Scientist: The target is a bacterial GntR family transcriptional regulator, with this sequence: MLIIGSYNELVVEREVDFGFYLNPKEDEVLLPAKYAPGGLAPGDTIRVFVYTDSEDRPVATTLTPLAVVGDFAGLTVKDVQEFGAFLDWGLEKDLLLPKSEMPKPVKPGDKVVVRACLDAATNRVYATANLSRFIDHNLEGLAPGDPVDLLVYHTSDLGIQALINNRYTGMLFHNETFEHLAVGDKTIGYIHHIKEDGKIDLLLKQPGYGSVTESSAKILEALEQENGFIPINDKSTPDAIKKRFAMSKKEFKRTIGGLYKNRTINITDTGISLVGPEDKPLDPPPEPSPWELATKKRS

The starting design is a 71-residue minibinder: MPLSIQDQTLIREIRIIIRKIEAHERGESGSEEEYRRELAEAIRSLLIFAGLLPDPNDPGVIAYTEAEREQ

Structure prediction before any mutation:
Amino acid sequence: MLIIGSYNELVVEREVDFGFYLNPKEDEVLLPAKYAPGGLAPGDTIRVFVYTDSEDRPVATTLTPLAVVGDFAGLTVKDVQEFGAFLDWGLEKDLLLPKSEMPKPVKPGDKVVVRACLDAATNRVYATANLSRFIDHNLEGLAPGDPVDLLVYHTSDLGIQALINNRYTGMLFHNETFEHLAVGDKTIGYIHHIKEDGKIDLLLKQPGYGSVTESSAKILEALEQENGFIPINDKSTPDAIKKRFAMSKKEFKRTIGGLYKNRTINITDTGISLVGPEDKPLDPPPEPSPWELATKKRS
Amino acid sequence: MPLSIQDQTLIREIRIIIRKIEAHERGESGSEEEYRRELAEAIRSLLIFAGLLPDPNDPGVIAYTEAEREQ
């Protein structure tokens, strides 16, 4: 079955001077010669994107569109007419954003986040900037702490609004971000909080990673100042840990666990110590951790 | 049957053309030459968008035209 506005795996039927006819058992598709790889022959299978030409005939291309049907994507406005805007699709044909699908005016050079759609009546691919109707409100697949793919679609004084995993929306507040993000930018984020009304708060960093890095530096610096040993360990009271290191017991335990896994410290019943060149062997470590966050090391 | 997005866009294009003609009839357009050129280009663009006139710059149209000549 031919899928307009998407990738298809199609069989080459025959070669002609100007290209190849594909899909011999169903609706025939023309792959223009300029898009054909060298050595393509009848009987070969080729992966192509299929769309319609200006006369509504199916055309295949090996070019990579910037969006397929069902994608949200940030696209650049190339031209604006009274009836709509033409967006850079990454193909020689631009993608139409009809005026009726454009909640606010756009100008050439603007980056606009749209959804690529198929008009079932005509088999023409078009874009819409009315994103809300494509948002999935069933959030059962999401949980706090989950890593997610973000596409920024709006920025304001309050924060940054982003699409999540091509399905949901959420907000990055400015006091929760360390990066400048613009409309159309893609990045990895994390689910922070799913509110009772279904609103999703986002973070750019997994909670706790930055403080572990700072906490590692605190502990290592303190150990060096104390000749490589401090009589505090994972079983010390929260008050002792807070007094010595200005951190919670939970954070302390997590931090020394990482330093131990990296073989930077020993943890004993009497306290914590730096591992030196002649220190006695540690217990076998678990898999390496990203303790390295106190430096630029990685797990 | 509800109108397709393409049909809604065509109707909008037609309304724009009608408004240009009506403005010209009221004397609100530029020179006669500019009016005729702009109107002809708008009608051509409408017909190409409707699939009723081939777009000579569309690679699919070019390829299909040449492929059909070989047959």

Where does it sit?

Colleague: Its first two helices lie against target Phe83, Leu96, Arg124 and Tyr126. A loop passes target Asp53 and Ser54, and the third helix reaches target Leu30, Arg57 and Phe18. All the structures and binding effects we discuss are computed, not measured.

Scientist: The first step is Gln6Phe/Ile16Lys/Glu70Arg. In the first helix, Gln6 touches target Thr122 and Ile16 touches target Glu82; in the third, Glu70 lies against target Asp17. What happens?

Colleague: The predicted effect is positive, and this becomes the working design. Phe6 nestles among target Leu96, Asp119, Arg124 and Tyr126. Lys16 forms a salt bridge with target Glu82, and Arg70 forms one with target Asp17 while touching Phe18. Fuller packing and better charge pairing could both help, but no edit can be credited alone.

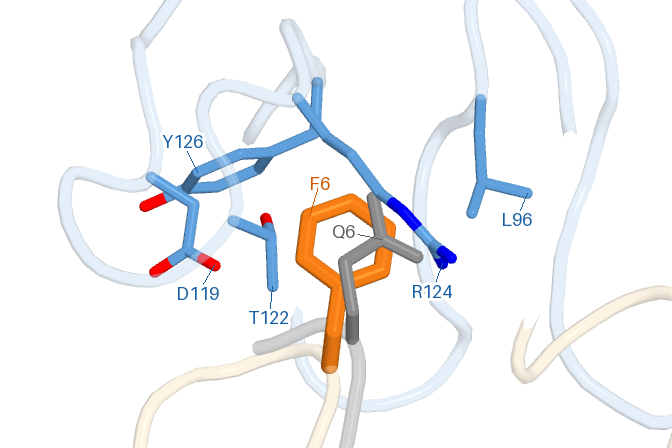
Gln6Phe is shown with the old side chain gray, the new one orange, and target Leu96, Asp119, Thr122, Arg124 and Tyr126 blue. Dashes in these pictures mark polar contacts in a single prediction; only those that persist from model to model count as bonds in the text.

Scientist: What about Ala63Leu, in the third helix, where alanine rests against target Pro32?

Colleague: It is expected to reduce affinity, so alanine stays. The binder can no longer be placed reliably; perhaps leucine needs more room than this spot offers.

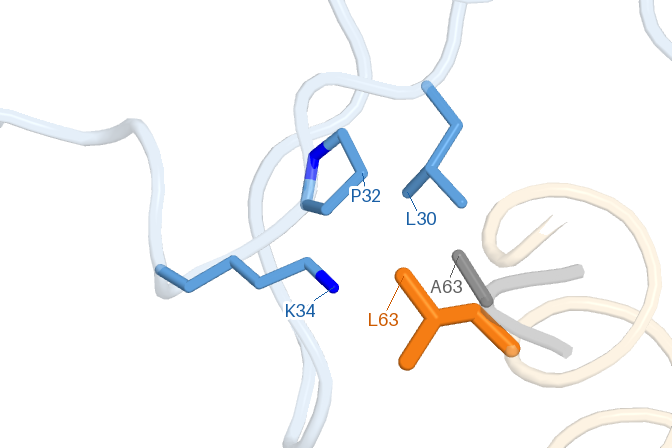
Ala63Leu is shown with target Leu30, Pro32 and Lys34.

Scientist: And Arg70Ile, replacing the arginine that pairs with target Asp17 and touches Phe18?

Colleague: Predicted affinity is essentially unchanged, and the working design keeps arginine. Isoleucine retains only the contact with target Phe18, suggesting that the salt bridge is dispensable.

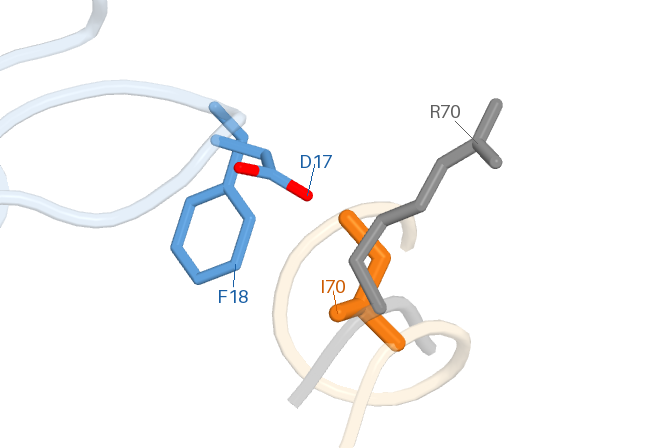
Arg70Ile appears beside target Asp17 and Phe18.

Scientist: Val61Lys/Ala67Ile changes the third helix, where Val61 meets target Asp53 and Ala67 grazes target Phe18 and Tyr21. How does it fare?

Colleague: The predicted effect is negative, so neither edit is kept. Lysine might seem suited to an acidic neighbor, but no dependable arrangement emerges to show which edit hurts or why.

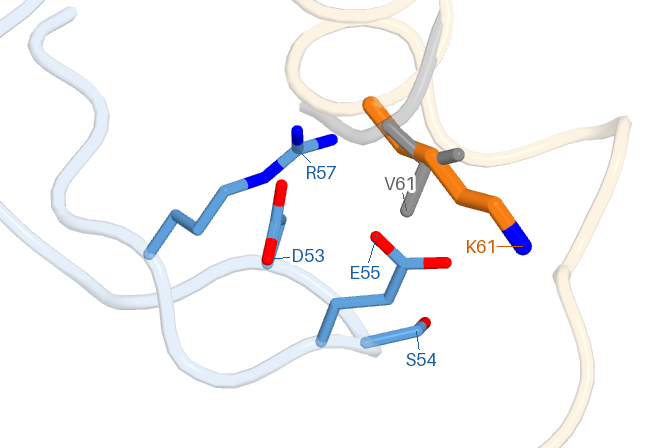
Val61Lys is drawn with target Asp53, Ser54, Glu55 and Arg57.

Scientist: In the same helix, Glu66 leans on target Phe18. What does Glu66Asp do?

Colleague: Affinity is expected to fall, and glutamate stays. The binder's placement becomes uncertain. Since the charge is the same, glutamate's extra carbon may be needed to reach the ring, or its greater preference for helices may matter.

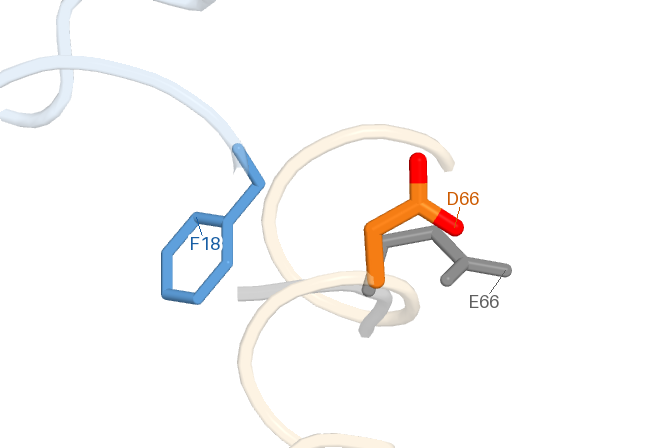
Glu66Asp is shown beside target Phe18.

Scientist: Next is Leu3Met/Pro54Tyr, both in loops. Leu3 has no lasting target contact, while Pro54 touches target Glu55.

Colleague: This pair is expected to enhance affinity, and both join the working design. Met3 finds no steady partner and Tyr54 only brushes target Ser54, so their own contacts don't explain it. Elsewhere, binder Ile5 gains packing and a backbone hydrogen bond with target Asp119, and binder Ile48 reaches target Gln81. Binder Phe49 loses its hydrogen bond to target Arg124, and Arg70 leaves target Phe18. Removing proline may let the helices settle differently.

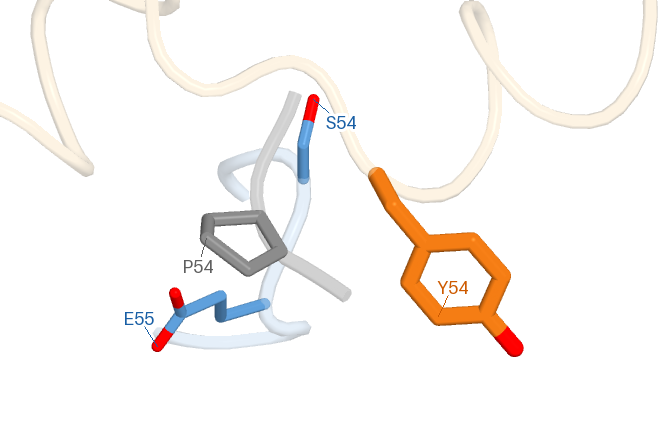
Pro54Tyr appears with target Ser54 and Glu55.

Scientist: How about Pro2Phe/Leu53Ile? Pro2, in the opening loop, has no regular partner; Leu53, in the second helix, makes a backbone hydrogen bond to target Arg124.

Colleague: The predicted effect is strongly negative, and both are dropped. There is no trustworthy model of the complex. Isoleucine branches close to the backbone and might distort the helix end, though Phe2 could also be responsible.

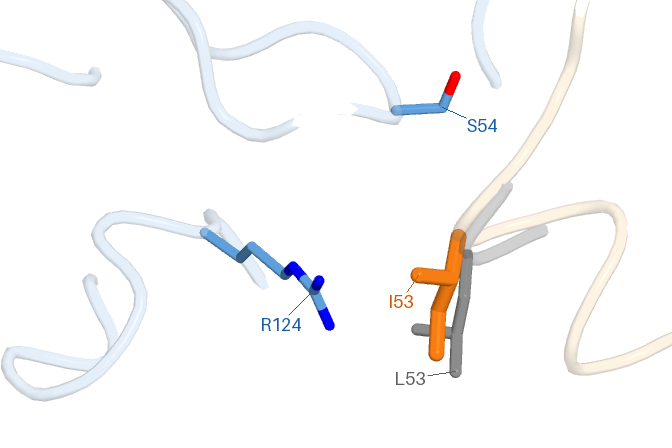
Leu53Ile is drawn with target Ser54 and Arg124.

Scientist: Binder Ala67 now rests on target Phe18. What comes of Ala67Phe?

Colleague: It is expected to reduce affinity, so Ala67 remains. The ring meets target Val16 and Tyr21 instead of Phe18, and binder Pro59 picks up target Tyr35. Accommodating that bulk may seat the third helix less favorably, despite the new contacts.

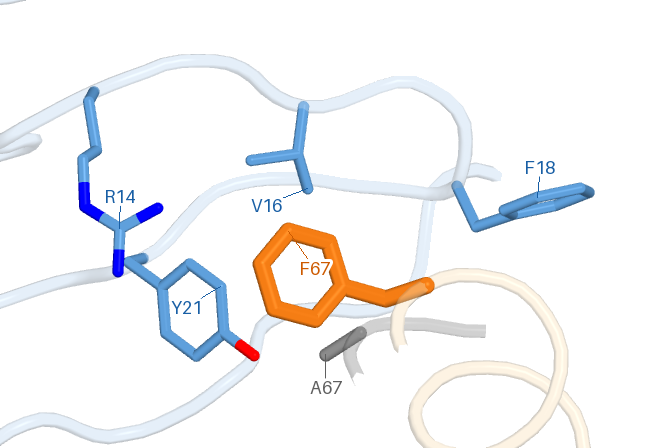
Ala67Phe is shown among target Arg14, Val16, Phe18 and Tyr21.

Scientist: Consider Asp55Ser/Val61Asn. The binder's loop residue Asp55 skims target Ser54. Val61 lies along target Asp53, Ser54 and Glu55, with a backbone hydrogen bond to Asp53.

Colleague: Here the predicted effect is negative, and the working design stands. The binder shifts: Ser55 hydrogen-bonds to target Asp79, while Asn61 touches target Ser54 and makes a backbone hydrogen bond there. Binder Ile5 loses target Asp119, and binder Leu52 loses target Phe86. The new polar contacts probably don't repay those losses.

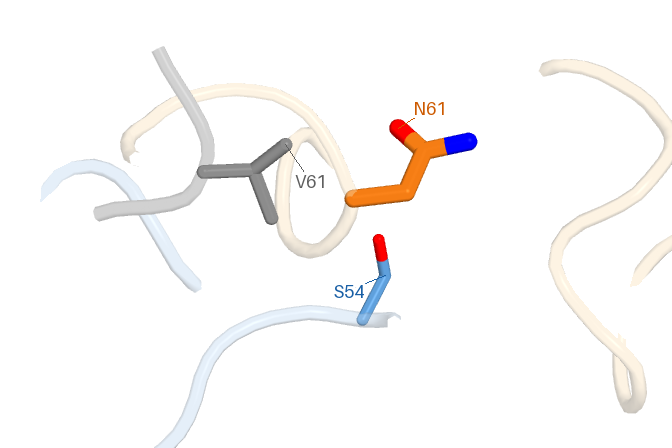
Val61Asn is shown near target Ser54, with the old binder laid onto the new pose.

Scientist: What about Leu52Tyr? That second-helix leucine sits against target Phe86 and Leu96.

Colleague: It is expected to enhance affinity greatly, and it enters the working design. Tyrosine keeps both contacts, adds target Lys93 and hydrogen-bonds to the backbone of target Asp94. Binder Phe49 also gains target Leu96, and Arg70 regains target Phe18 as Ala67 loses it. The likely advantage is a ring that covers the hydrophobic patch while delivering a hydroxyl to its polar edge.

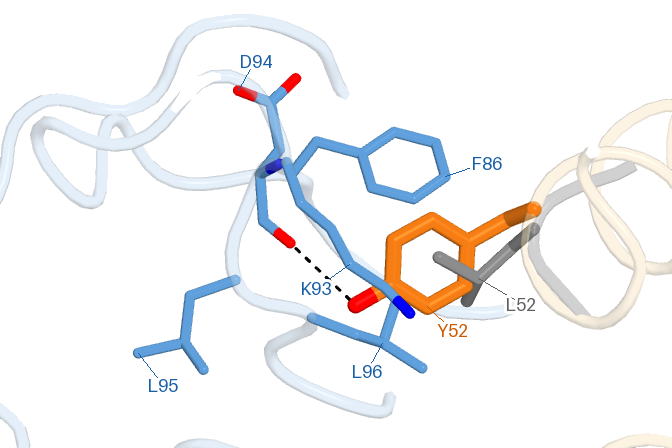
Leu52Tyr appears with target Phe86, Lys93, Asp94, Leu95 and Leu96.

Scientist: And Tyr54Met, where the loop tyrosine only brushes target Ser54?

Colleague: The predicted effect is about neutral, so tyrosine stays. Methionine makes the same glancing contact, which suggests that an aromatic ring isn't needed here.

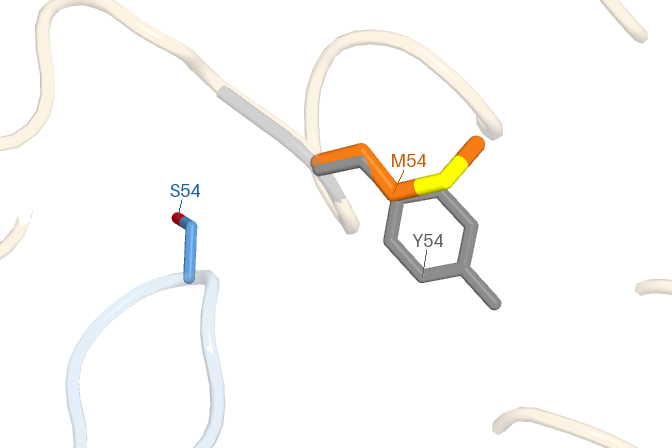
Tyr54Met is drawn beside target Ser54.

Scientist: In the first helix, Ile5 contacts target Pro98, Asp119 and Tyr126, with a backbone hydrogen bond to Asp119. What does Ile5Arg do?

Colleague: A large reduction in affinity is expected, and isoleucine is retained. The binder finds no convincing position. A long, charged side chain probably fits poorly against the proline and tyrosine rings, even with an aspartate nearby.

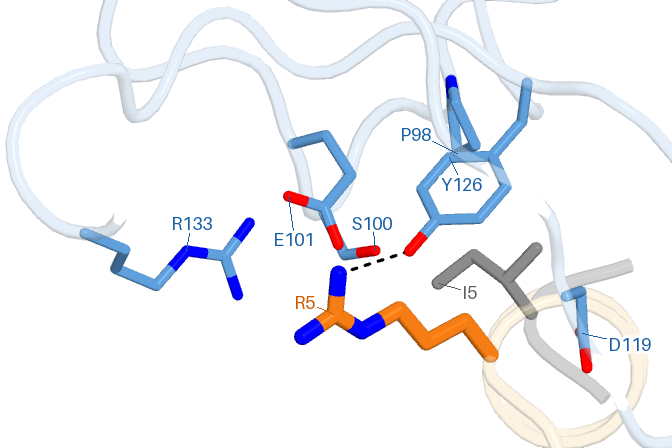
Ile5Arg is shown with target residues including Pro98, Glu101, Asp119 and Tyr126.

Scientist: Take Phe6Trp/Lys16Asp. Phe6 sits among target Leu96, Asp119, Arg124 and Tyr126, while Lys16 now hardly reaches target Glu82.

Colleague: That step has a strongly negative predicted effect and is set aside. Trp6 keeps the same neighbors, and Asp16 has no stable contact. Binder Ile5 and Ile48 lose target Asp119 and Gln81 respectively, and binder Glu13 comes close to the like-charged target Glu82. The larger ring may displace the helix, or the added negative charge may be unwelcome; the two can't be separated.

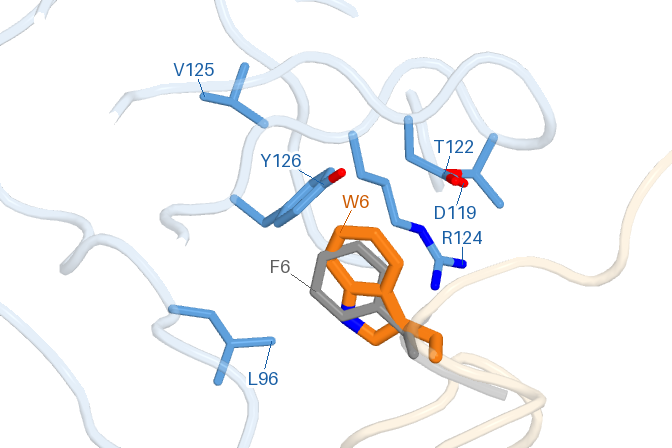
Phe6Trp appears among target residues including Leu96, Asp119, Arg124 and Tyr126.

Scientist: What happens with Tyr52Asn? The tyrosine touches target Phe86, Lys93 and Leu96 and bonds to the Asp94 backbone.

Colleague: It is expected to reduce affinity sharply, so Tyr52 stays. Asparagine keeps only target Phe86, and binder Leu53 loses its hydrogen bond to target Arg124. Leucine offers hydrophobic bulk and asparagine a polar group, but tyrosine apparently has both, with the reach to use them.

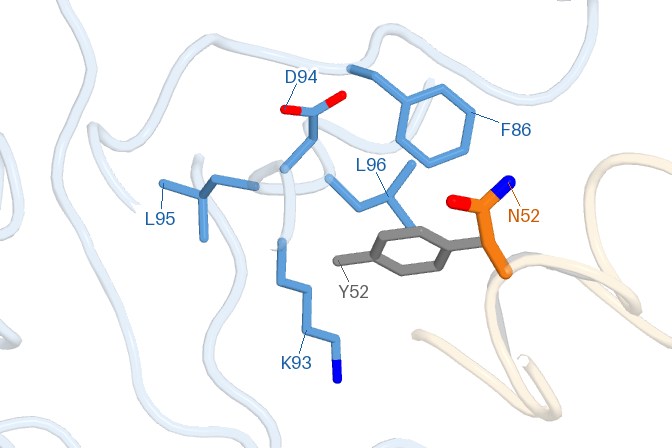
Tyr52Asn is drawn with target Phe86, Lys93, Asp94, Leu95 and Leu96.

Scientist: And Tyr54Ser/Gly60Leu/Tyr64Ile? Tyr54 grazes target Ser54, and Gly60, in the third helix, skims target Asp53 and Val59. Tyr64 lies against target Leu30, Arg57 and Pro58, hydrogen-bonding to the backbones of Leu30 and Pro58.

Colleague: The predicted effect is strongly negative, and none is carried forward. Ser54 on the binder remains marginal, and Leu60 reaches target Pro32. Ile64 still touches target Leu30 and Arg57 but makes neither hydrogen bond. Losing those bonds is a plausible cause, though the other edits may contribute.

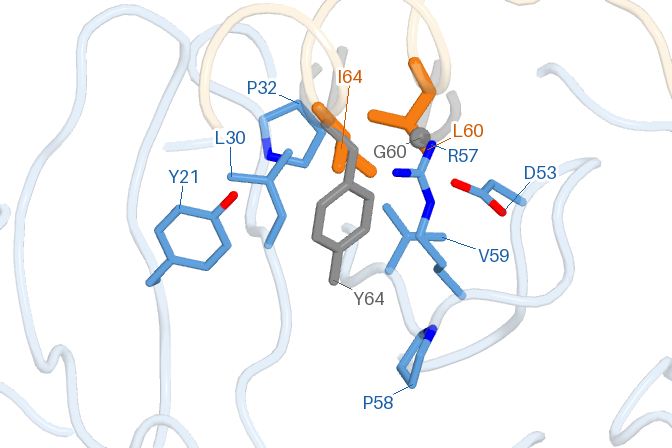
Tyr64Ile and Gly60Leu are shown with target residues including Leu30, Pro32, Arg57 and Pro58.

Scientist: Which design is best overall?

Colleague: The one carrying Leu3Met/Gln6Phe/Ile16Lys/Leu52Tyr/Pro54Tyr/Glu70Arg. Together these edits are expected to enhance affinity greatly over the start, and the interface is modelled with confidence. Its sequence is: MPMSIFDQTLIREIRKIIRKIEAHERGESGSEEEYRRELAEAIRSLLIFAGYLYDPNDPGVIAYTEAERRQ

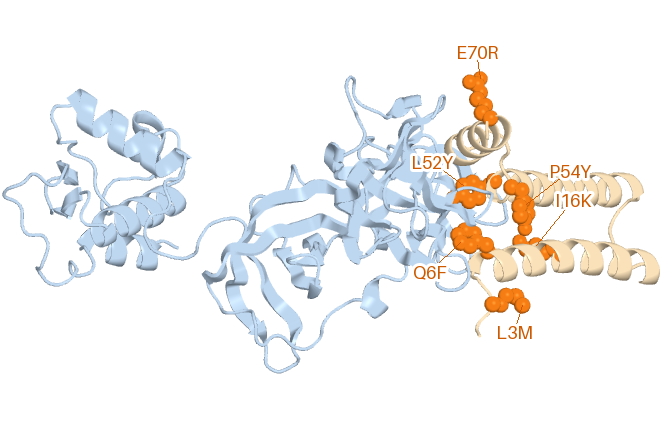
The final complex shows the target in pale blue and the binder in pale orange, with side chains that differ from the start as orange spheres.

Scientist: So what does this target want from a binder?

Colleague: The predictions favor hydrophobic packing edged with hydrogen bonds to the target's backbone. The clearest case is binder Tyr52, over target Phe86 and Leu96 and bonded to Asp94. Binder Ile5 suits target Pro98 and Tyr126. Binder Phe6 beside target Leu96 and binder Tyr64 beside target Leu30 and Pro58 also look important, although their evidence comes from combined edits.

Along the binder's third helix, the predictions favor small side chains at 63 and 67, glutamate over aspartate at 66 and, less certainly, valine at 61. Binder position 54 accepts tyrosine or methionine, and 70 accepts arginine or isoleucine. The changes to avoid, on these predictions, are putting a charged residue at 5, shortening the tyrosine at 52 or probably 64, and adding bulk where the third helix already lies close to the target.